Scientist: The surface this nanobody covers is mostly helical, with aromatic and aliphatic side chains set among charged ones. It belongs to Mediator of RNA polymerase II transcription subunit 31, from Paramecium.

The target sequence is: MQKIYDDYKRFQMDLEFVQLLANPQYIYQLATKQYFEDDQFVNYLQYLLYFKRPEFLKYIKYPVCIKMLDCLQNEEFRLQMKDRNFADKISKQIEVTFQILQSK

The starting nanobody, numbered sequentially rather than by an antibody scheme, is: EVQLVESGGGLVQAGGSLGLSCSASGLTSSTLRSGWYRQAPGKQREFVARIAILDITSYADTVKGRFTISRDNAKNTVYLQMNSLKPEDTAVYYCSSISFSGEEYWGQGTLVTVSS

Computed backbone of the complex, before any changes:
């Protein structure tokens, strides 16, 4: 009983967090608040890759968050996200991609 | 060893204010989520407030507008400012934190008594 509740609560927390990654400005804040210098946090980002499995992927409402999660596995990408200009470029690329898909 | 220690509890008159603190020792990183829960005698423990990564906050409906959760990551300390206190806020207040590895920590609690 309690283990089932604990697993469910963990999944909900993971789902809420991983979807924040859809917004590059939140990733910029994580970088500037030095979360990427915390090995426990970097390990958590790797752990969240389980959302790429079909049984968990179906709960993702903002698919770009999975792309961002993949990028965040790369140390160089994490370092680049400390630069506001780089984060802004990523935000613009996401917006442009969405507009292209909307137009055809 | 991670330990959470609450402080700031006590006796306060209805309508008054009280600030709680939850200090973490042995914790060398930020947490995924931290929060406050409370338990009145004979009742189940209930959610009061939580603060997640990037300072995203949530509150129980019964405390919205009166309570404010905040934190100082440099000090590994989570705060709960309680204003406009009512007798029904009387409870033992517990802080909790969940690490990035999923480990859940709880404090021993601090008693808040609001007299009418």
């Amino acid at each position: 009983m309690q283990k089932i509740y604990d697993d469910y609560k963990r999944f909900q927390m993971d789902l809420e967090f991983v979807q924040l990654l859809a917004n590059p400005q939140y990733i910029y804040q994580l970088a500037t608040k030095q979360y990427f210098e915390d090995d426990q946090f970097v390990n958590y980002l790797q752990y969240l890759l389980y959302f790429k499995r079909p049984e968990f992927l179906k709960y993702i409402k903002y698919p770009v968050c999975i792309k961002m999660l993949d990028c965040l596995q790369n140390e160089e990408f994490r370092l680049q996200m400390k630069d506001r200009n780089f984060a802004d470029k990523i935000s613009k690329q996401i917006e442009v991609t969405f507009q292209i898909l909307q137009s055809k | 060893e991670v330990q959470l220690v609450e402080s700031g509890g006590g006796l306060v008159q209805a309508g008054g204010s009280l600030g709680l603190s939850c200090s973490a020792s042995g914790l060398t990183s930020s947490t995924l989520r931290s929060g406050w829960y409370r338990q009145a005698p004979g009742k189940q423990r209930e959610f009061v407030a939580r603060i997640a990564i990037l300072d995203i906050t949530s509150y129980a409906d019964t405390v919205k507008g009166r309570f404010t959760i905040s934190r100082d990551n440099a000090k590994n300390t989570v705060y709960l400012q309680m204003n406009s206190l009512k007798p029904e806020d009387t409870a033992v207040y517990y802080c909790s934190s969940i690490s990035f590895s999923g480990e859940e920590y709880w404090g021993q609690g601090t008693l808040v008594t609001v007299s009418s």

Colleague: All the structures and binding outcomes here are computed, not measured. Each variant is built on the current lead and compared with it.

Scientist: Is the S30D, D55K, S101R variant predicted to be the better binder?

Colleague: No, predicted far worse, with no reliable pose. In the starting binder, CDR1's Ser30 rests on the target's Tyr35, CDR2's Asp55 forms a salt bridge with its Lys33, and CDR3's Ser101 makes a backbone hydrogen bond to its Arg10. The new charges could be repelled by the target's Asp38, Lys33 and Arg10, respectively.

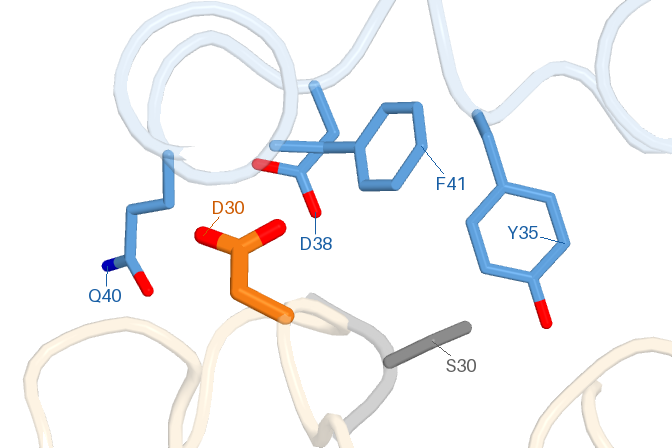
S30D laid onto the earlier pose near Tyr35, Asp38, Gln40 and Phe41, with the old side chain gray, the new one orange and target residues blue. Dashes in these pictures mark polar contacts in a single prediction; the text counts only contacts that most of the models share.

Scientist: Which direction does binding move with A52L?

Colleague: Sharply downward in the prediction. Ala52, in CDR2, has no steady contact, and the leucine version finds no dependable placement. The extra bulk may not fit among these particular neighbours.

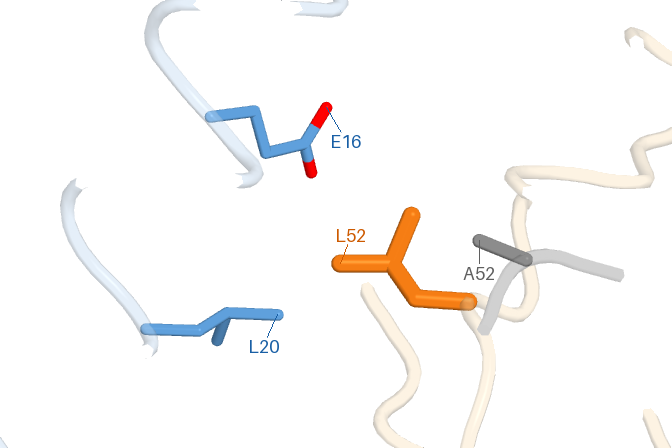
A52L beside the target's Glu16 and Leu20.

Scientist: What do S29H, L54V and I56Y do to the interaction?

Colleague: They are predicted to loosen it. The binder's Ser29 hydrogen-bonds to the target's Gln40, while in CDR2 Leu54 lies against the target's Tyr26, Gln29 and Leu30, and Ile56 against its Leu20. Valine shortens the reach and both rings add bulk, but the pose is too uncertain to assign blame.

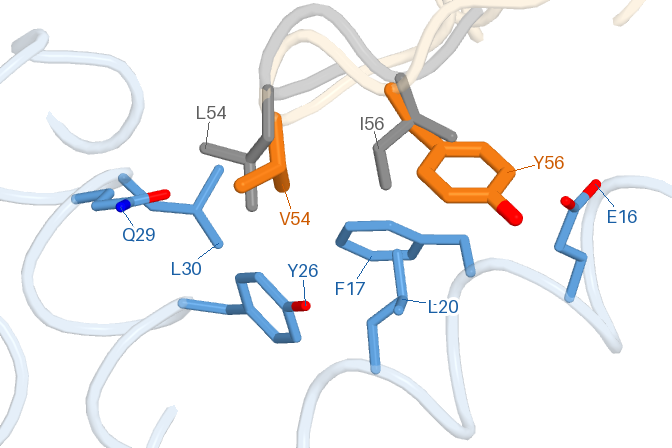
L54V and I56Y near the target's Leu20, Tyr26, Gln29 and Leu30.

Scientist: How do L32M, I53L and L54M alter recognition of the target?

Colleague: Predicted recognition worsens greatly, and no clear pose emerges. Leu32 in CDR1 meets the target's Tyr44, and Ile53 in CDR2 nestles among its Phe17, Leu30, Tyr35 and Phe41. All three replacements stay hydrophobic, so their combined shape or flexibility may be the trouble.

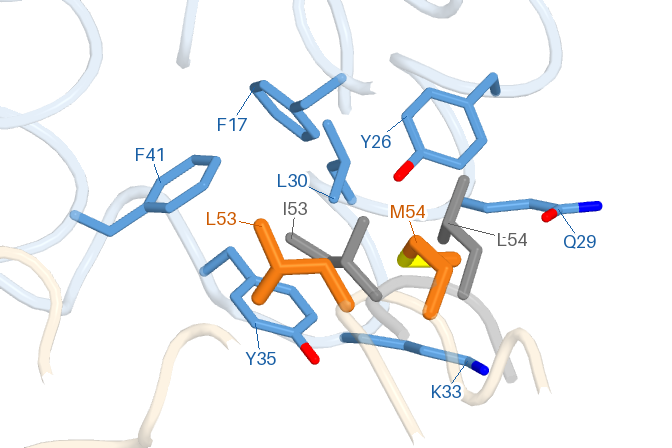
L54M and I53L among the target's Phe17, Tyr26, Leu30, Tyr35 and Phe41.

Scientist: Following L32I, I56V and S101R, how does the binder compare with the current lead?

Colleague: It is expected to bind worse, and its placement is unresolved. The first two mutations reshape side chains touching the target's Tyr44 and Leu20. The third again puts a positive charge near its Arg10, a plausible but unproven liability.

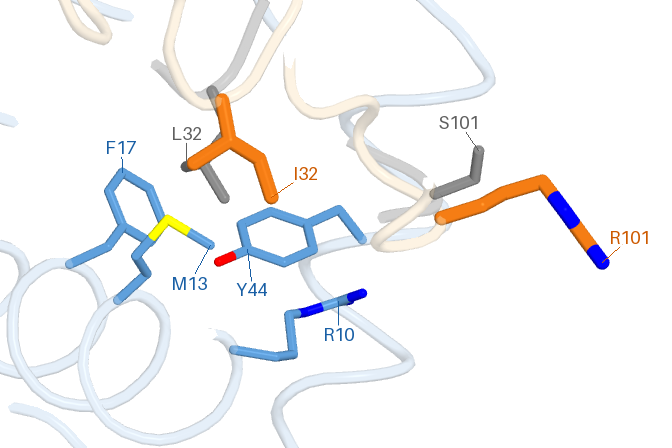
L32I and S101R near the target's Arg10, Met13, Phe17 and Tyr44.

Scientist: Is the T31I, R33I, I53L variant predicted to bind better?

Colleague: No, much worse, without a trustworthy pose. In CDR1, Thr31 has no steady partner, but Arg33 leans on the target's Met13 and pairs with its Glu16. Isoleucine cannot form that salt bridge, though the two accompanying mutations leave the cause open.

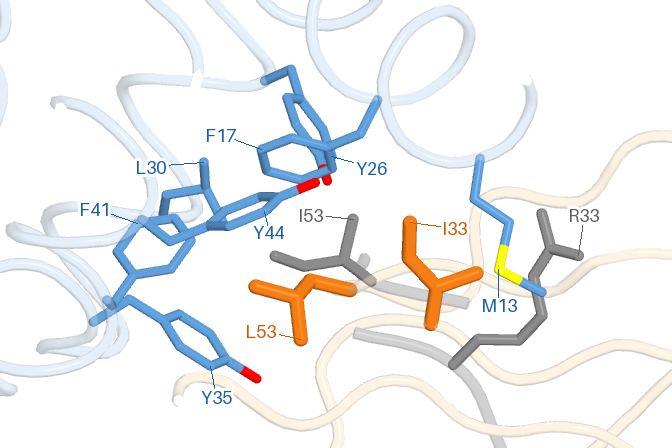
I53L and R33I near the target's Met13, Phe17, Tyr35 and Tyr44.

Scientist: Which way does binding move with I56A?

Colleague: Upward, by prediction, so this becomes the current lead. Alanine gives up the steady contact with the target's Leu20, and the binder's Ile53 loses Leu30 and Phe41. However, the binder's Leu54 gains packing and a backbone hydrogen bond with Tyr35. A smaller side chain may let CDR2 settle differently.

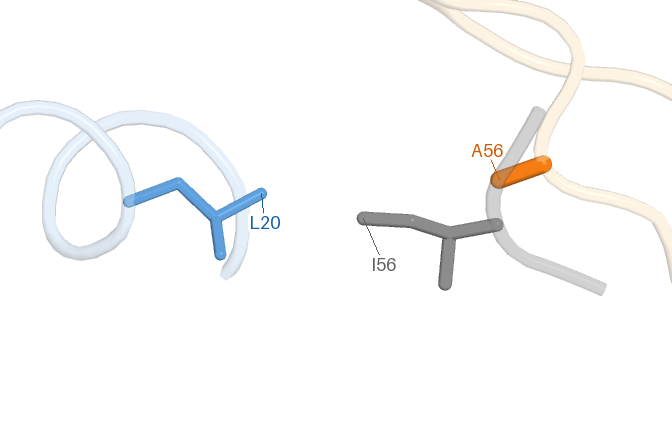
I56A next to the target's Leu20.

Scientist: What do L32H, R33Y and F100T do to the interaction?

Colleague: They loosen it greatly in the model, and the pose shifts. His32 hydrogen-bonds to the target's Tyr44 and Tyr33 to its Met13 backbone, both also touching Phe17. In CDR3, Phe100 lies against the target's Gln40, Phe41 and Tyr44, whereas threonine keeps only Phe41 and adds a hydrogen bond to Asp38. The binder's Leu54 also loses Tyr35. The new polar bonds apparently cannot repay the lost packing.

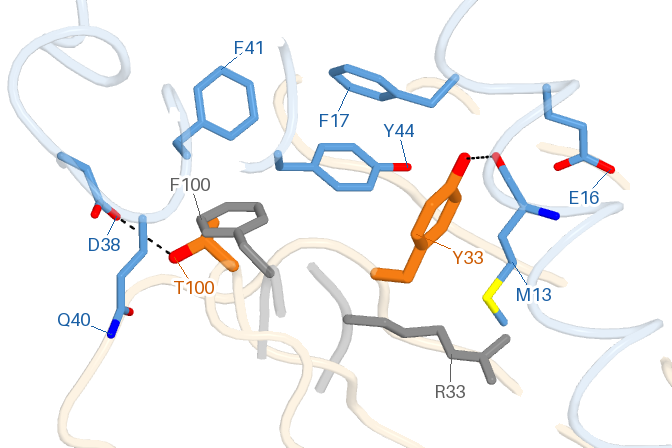
F100T and R33Y near the target's Met13, Phe17, Asp38, Phe41 and Tyr44.

Scientist: How does S29D alter recognition?

Colleague: Predicted recognition becomes far worse, with no convincing pose. This CDR1 serine touches and hydrogen-bonds to the target's Gln40. Aspartate may disturb that bond while bringing negative charge near the target's Asp38.

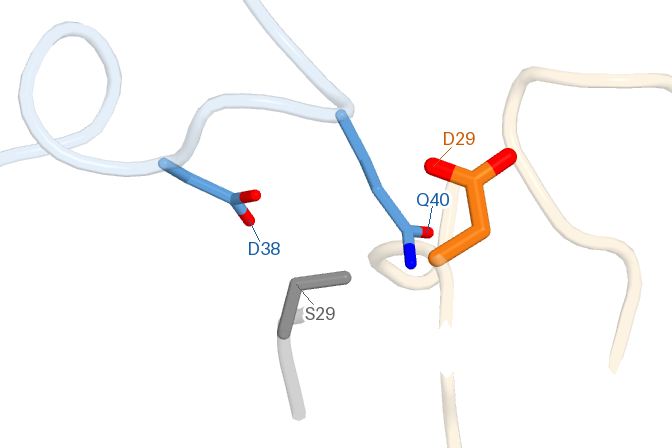
S29D laid onto the earlier pose beside the target's Asp38 and Gln40.

Scientist: After S29A, S30A and G102I, how does the binder compare?

Colleague: It is predicted to bind far worse than the current lead, and cannot be placed reliably. Ala29 lacks the hydroxyl for bonding to the target's Gln40. Ser30 only grazes the target's Tyr35 and Asp38, as CDR3's Gly102 does its Arg10, but replacing glycine could also restrict the loop.

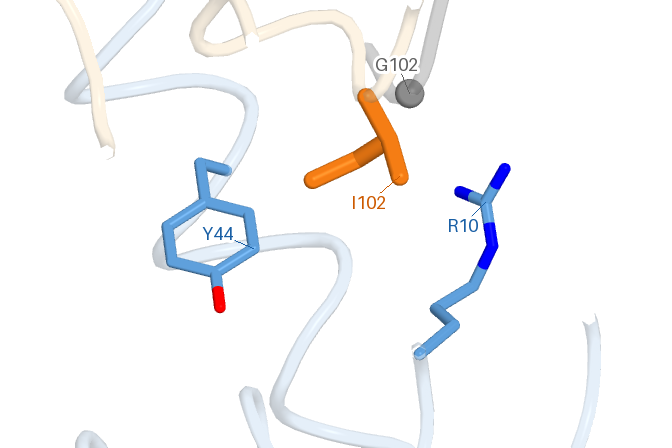
G102I near the target's Arg10 and Tyr44.

Scientist: Is the S29H, L32W, G102V variant predicted to be better?

Colleague: No, far worse, and the pose is uncertain. All three side chains grow. Tryptophan may crowd the space where the binder's Leu32 meets the target's Met13 and Tyr44, though the other two mutations could contribute.

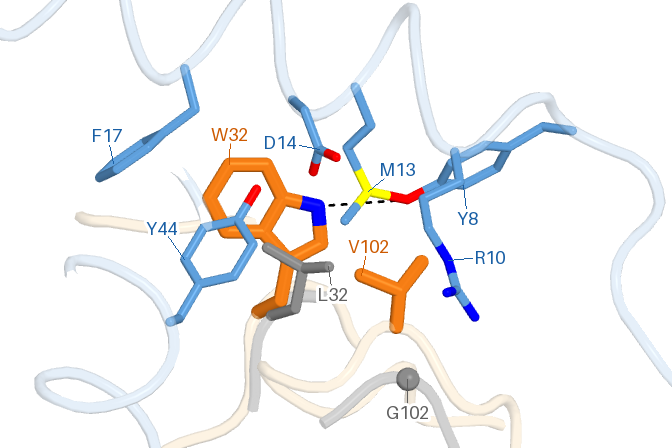
L32W and G102V near the target's Arg10, Met13, Phe17 and Tyr44.

Scientist: Where does binding go with I98M, F100G and E103D?

Colleague: Steeply downward in the prediction, leaving no credible pose. In CDR3, Ile98 touches the target's Met13 and Glu103 has no steady partner. Glycine removes the whole Phe100 ring from the target's Gln40, Phe41 and Tyr44, making it my main suspect.

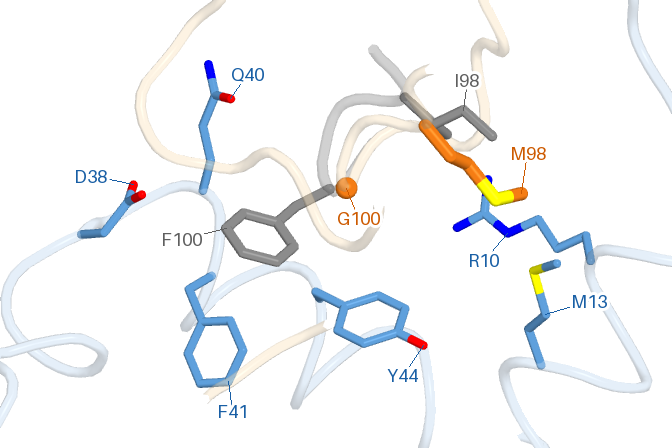
F100G and I98M near the target's Met13, Gln40, Phe41 and Tyr44.

Scientist: What do S29N, R33K and F100P do to the interaction?

Colleague: They are expected to loosen it severely, and the placement is again unclear. Asparagine changes the group facing the target's Gln40, and lysine the one resting on its Met13. Proline removes the aromatic ring and constrains CDR3, which may matter more.

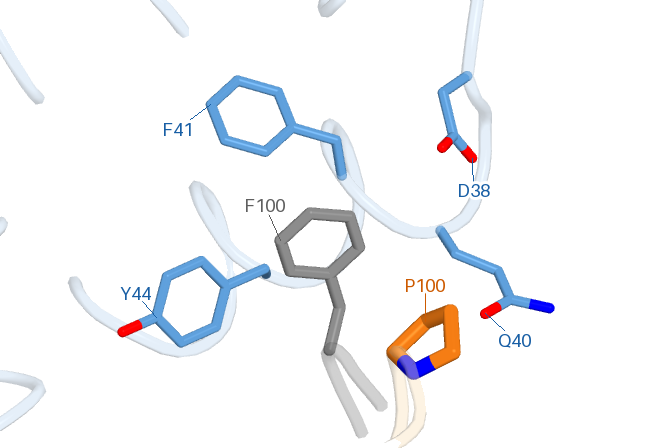
F100P laid onto the earlier pose near the target's Asp38, Gln40, Phe41 and Tyr44.

Scientist: How do S58F, I98T and E103R alter recognition?

Colleague: Predicted recognition improves, and all three carry forward in the current lead. Ser58 in CDR2 has no steady contact, but phenylalanine covers the target's Glu16 and Leu20. Thr98 only brushes Met13, and Arg103 has no steady partner.

The pose also shifts. The binder's Leu32 gains the target's Phe17, and its Arg33 bonds with Asp14 and Tyr44. The hydrogen bonds from Ser29 to Gln40 and Leu54 to Tyr35 disappear, as does Phe100's contact with Tyr44. The added ring is a plausible contributor, but no variant isolates it.

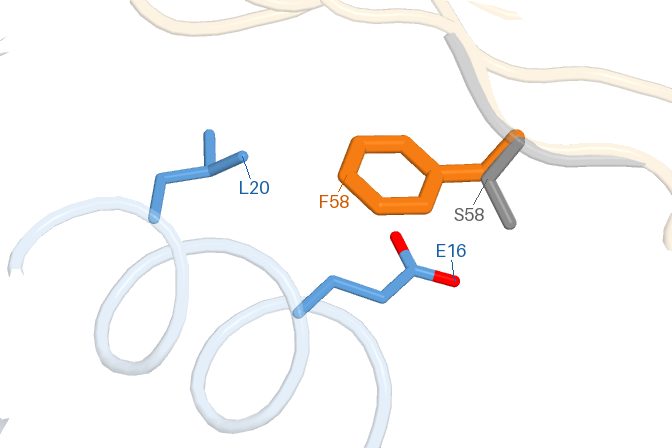
S58F beside the target's Glu16 and Leu20, with the old binder laid onto the new pose.

Scientist: With S29D, L32F and S96R, how does the binder compare with the current lead?

Colleague: It is predicted to bind much worse, with no settled pose. Ser29 now lacks a steady contact, so losing its hydrogen bond cannot be the reason. Phenylalanine may overfill Leu32's place against the target's Phe17 and Tyr44, and arginine at CDR3 position 96 could repel the target's Lys9.

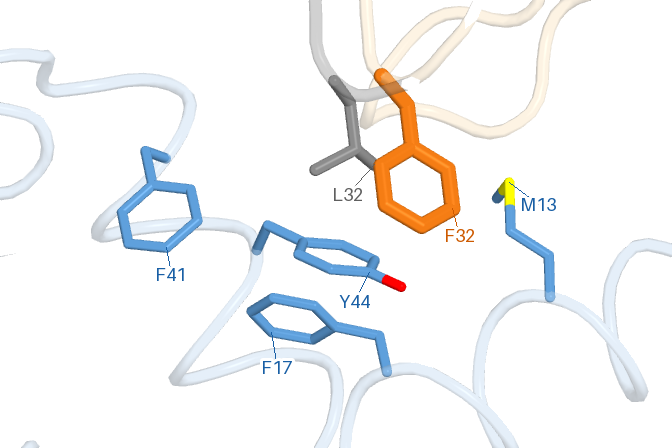
L32F among the target's Met13, Phe17, Phe41 and Tyr44.

Scientist: Is the A56Q variant predicted to be the better binder?

Colleague: No, far worse. Alanine now touches the target's Leu20, and so does glutamine. Despite a few gains elsewhere, including a hydrogen bond from the binder's Ser96 to Lys9, its Leu32 loses both Phe17 and Tyr44. A longer, polar side chain here may unsettle packing some distance away.

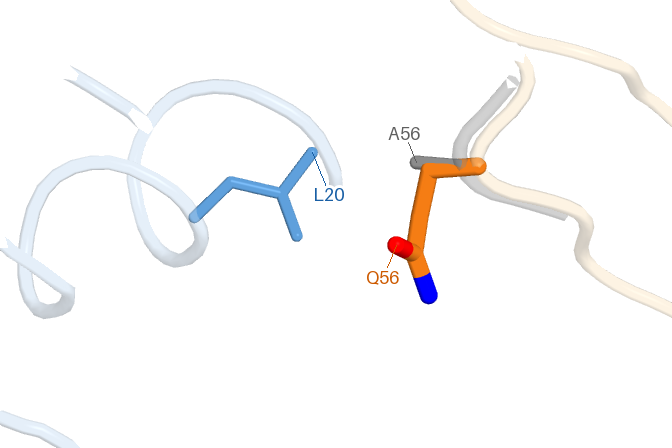
A56Q next to the target's Leu20.

Scientist: Which direction does binding move with S30N, S101G and G102P?

Colleague: Far downward, as modelled. Asn30 and Pro102 skim the target's Asp38 and Arg10, like the residues they replace, while Gly101 trades a faint Gln40 contact for a backbone hydrogen bond to Arg10. The pose shifts, and the binder's Arg33 loses Asp14 and Tyr44, although other packing appears. Altered CDR3 flexibility may be responsible, but the contacts don't settle it.

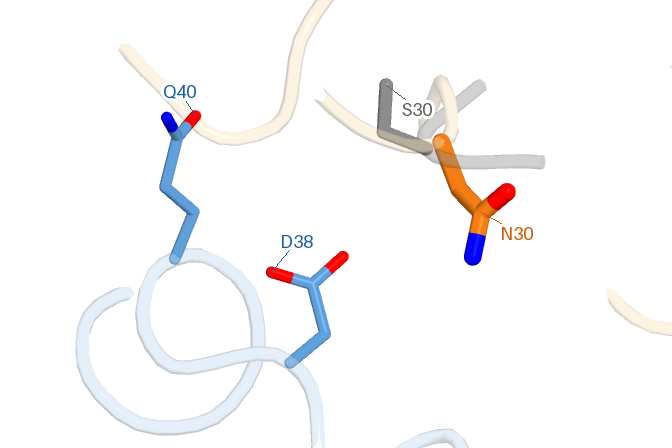
S30N near the target's Asp38 and Gln40.

Scientist: What do R33A, A52L and I53L do to the interaction?

Colleague: They are predicted to tighten it, and all three are kept. Ala33 still touches the target's Met13, giving up arginine's bonds to that residue's backbone, Asp14 and Tyr44, but also escaping a like charge at Arg10. Leu52 gains packing on Glu16 and Phe17. Leu53 keeps isoleucine's contacts, and the binder's Leu32 and Thr98 gain Met13.

A52L alone is unfavorable in the starting binder, so context matters. Perhaps the smaller residue 33 or the shifted pose makes room for it.

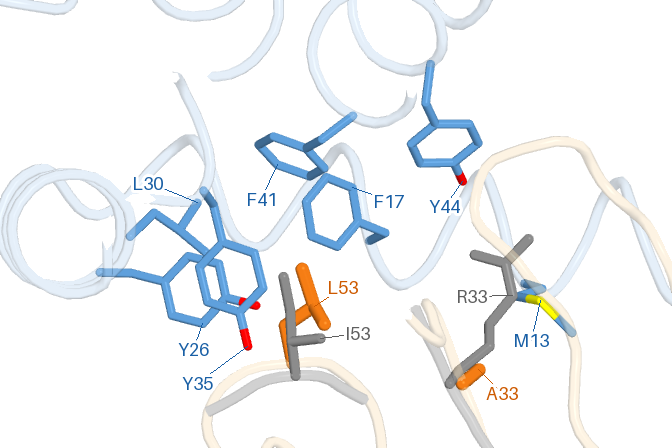
I53L and R33A near the target's Met13, Phe17, Leu30, Tyr35 and Tyr44.

Scientist: Which design is best overall?

Colleague: That last variant, carrying R33A, A52L, I53L, I56A, S58F, I98T and E103R. It is predicted to bind far better than the start, with a confidently modelled interface.

Its sequence is: EVQLVESGGGLVQAGGSLGLSCSASGLTSSTLASGWYRQAPGKQREFVARILLLDATFYADTVKGRFTISRDNAKNTVYLQMNSLKPEDTAVYYCSSTSFSGREYWGQGTLVTVSS

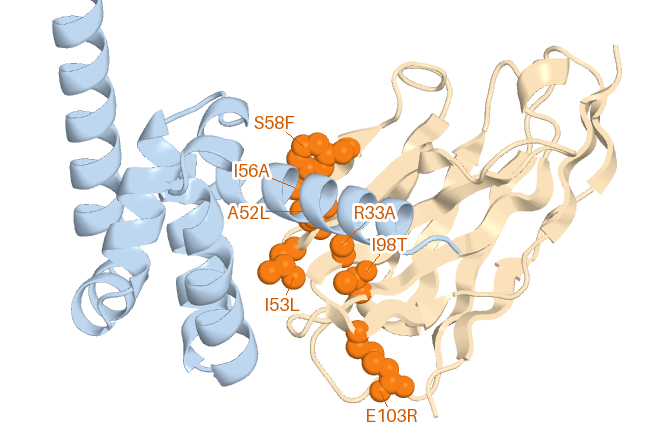
The final complex, with the target pale blue, the binder pale orange and side chains that differ from the start as orange spheres.

Scientist: So what does this target want from a binder?

Colleague: The predictions favor closely fitted hydrophobic packing. Binder leucines at 32, 52, 53 and 54 cover the target's Met13, Phe17, Tyr26, Leu30, Tyr35, Phe41 and Tyr44. Phenylalanine at 58 covers Glu16 and Leu20, and another at 100 covers Tyr35, Asp38, Gln40 and Phe41. Small side chains suit position 56 and, alongside Leu52, position 33.

Polar contacts complete the modelled interface: the binder's Arg50 pairs with the target's Glu16, and its Ser96 and Glu104 engage Lys9. Framework residues Tyr37 and Trp106 also rest on Lys9.

The predictions argue against aspartate at 29 and glutamine at 56. Less certainly, since these mutations come in groups, they disfavor rings at 32, losing the ring at 100, replacing Gly102, and arginine facing the target's Lys9 or Arg10 from positions 96 or 101.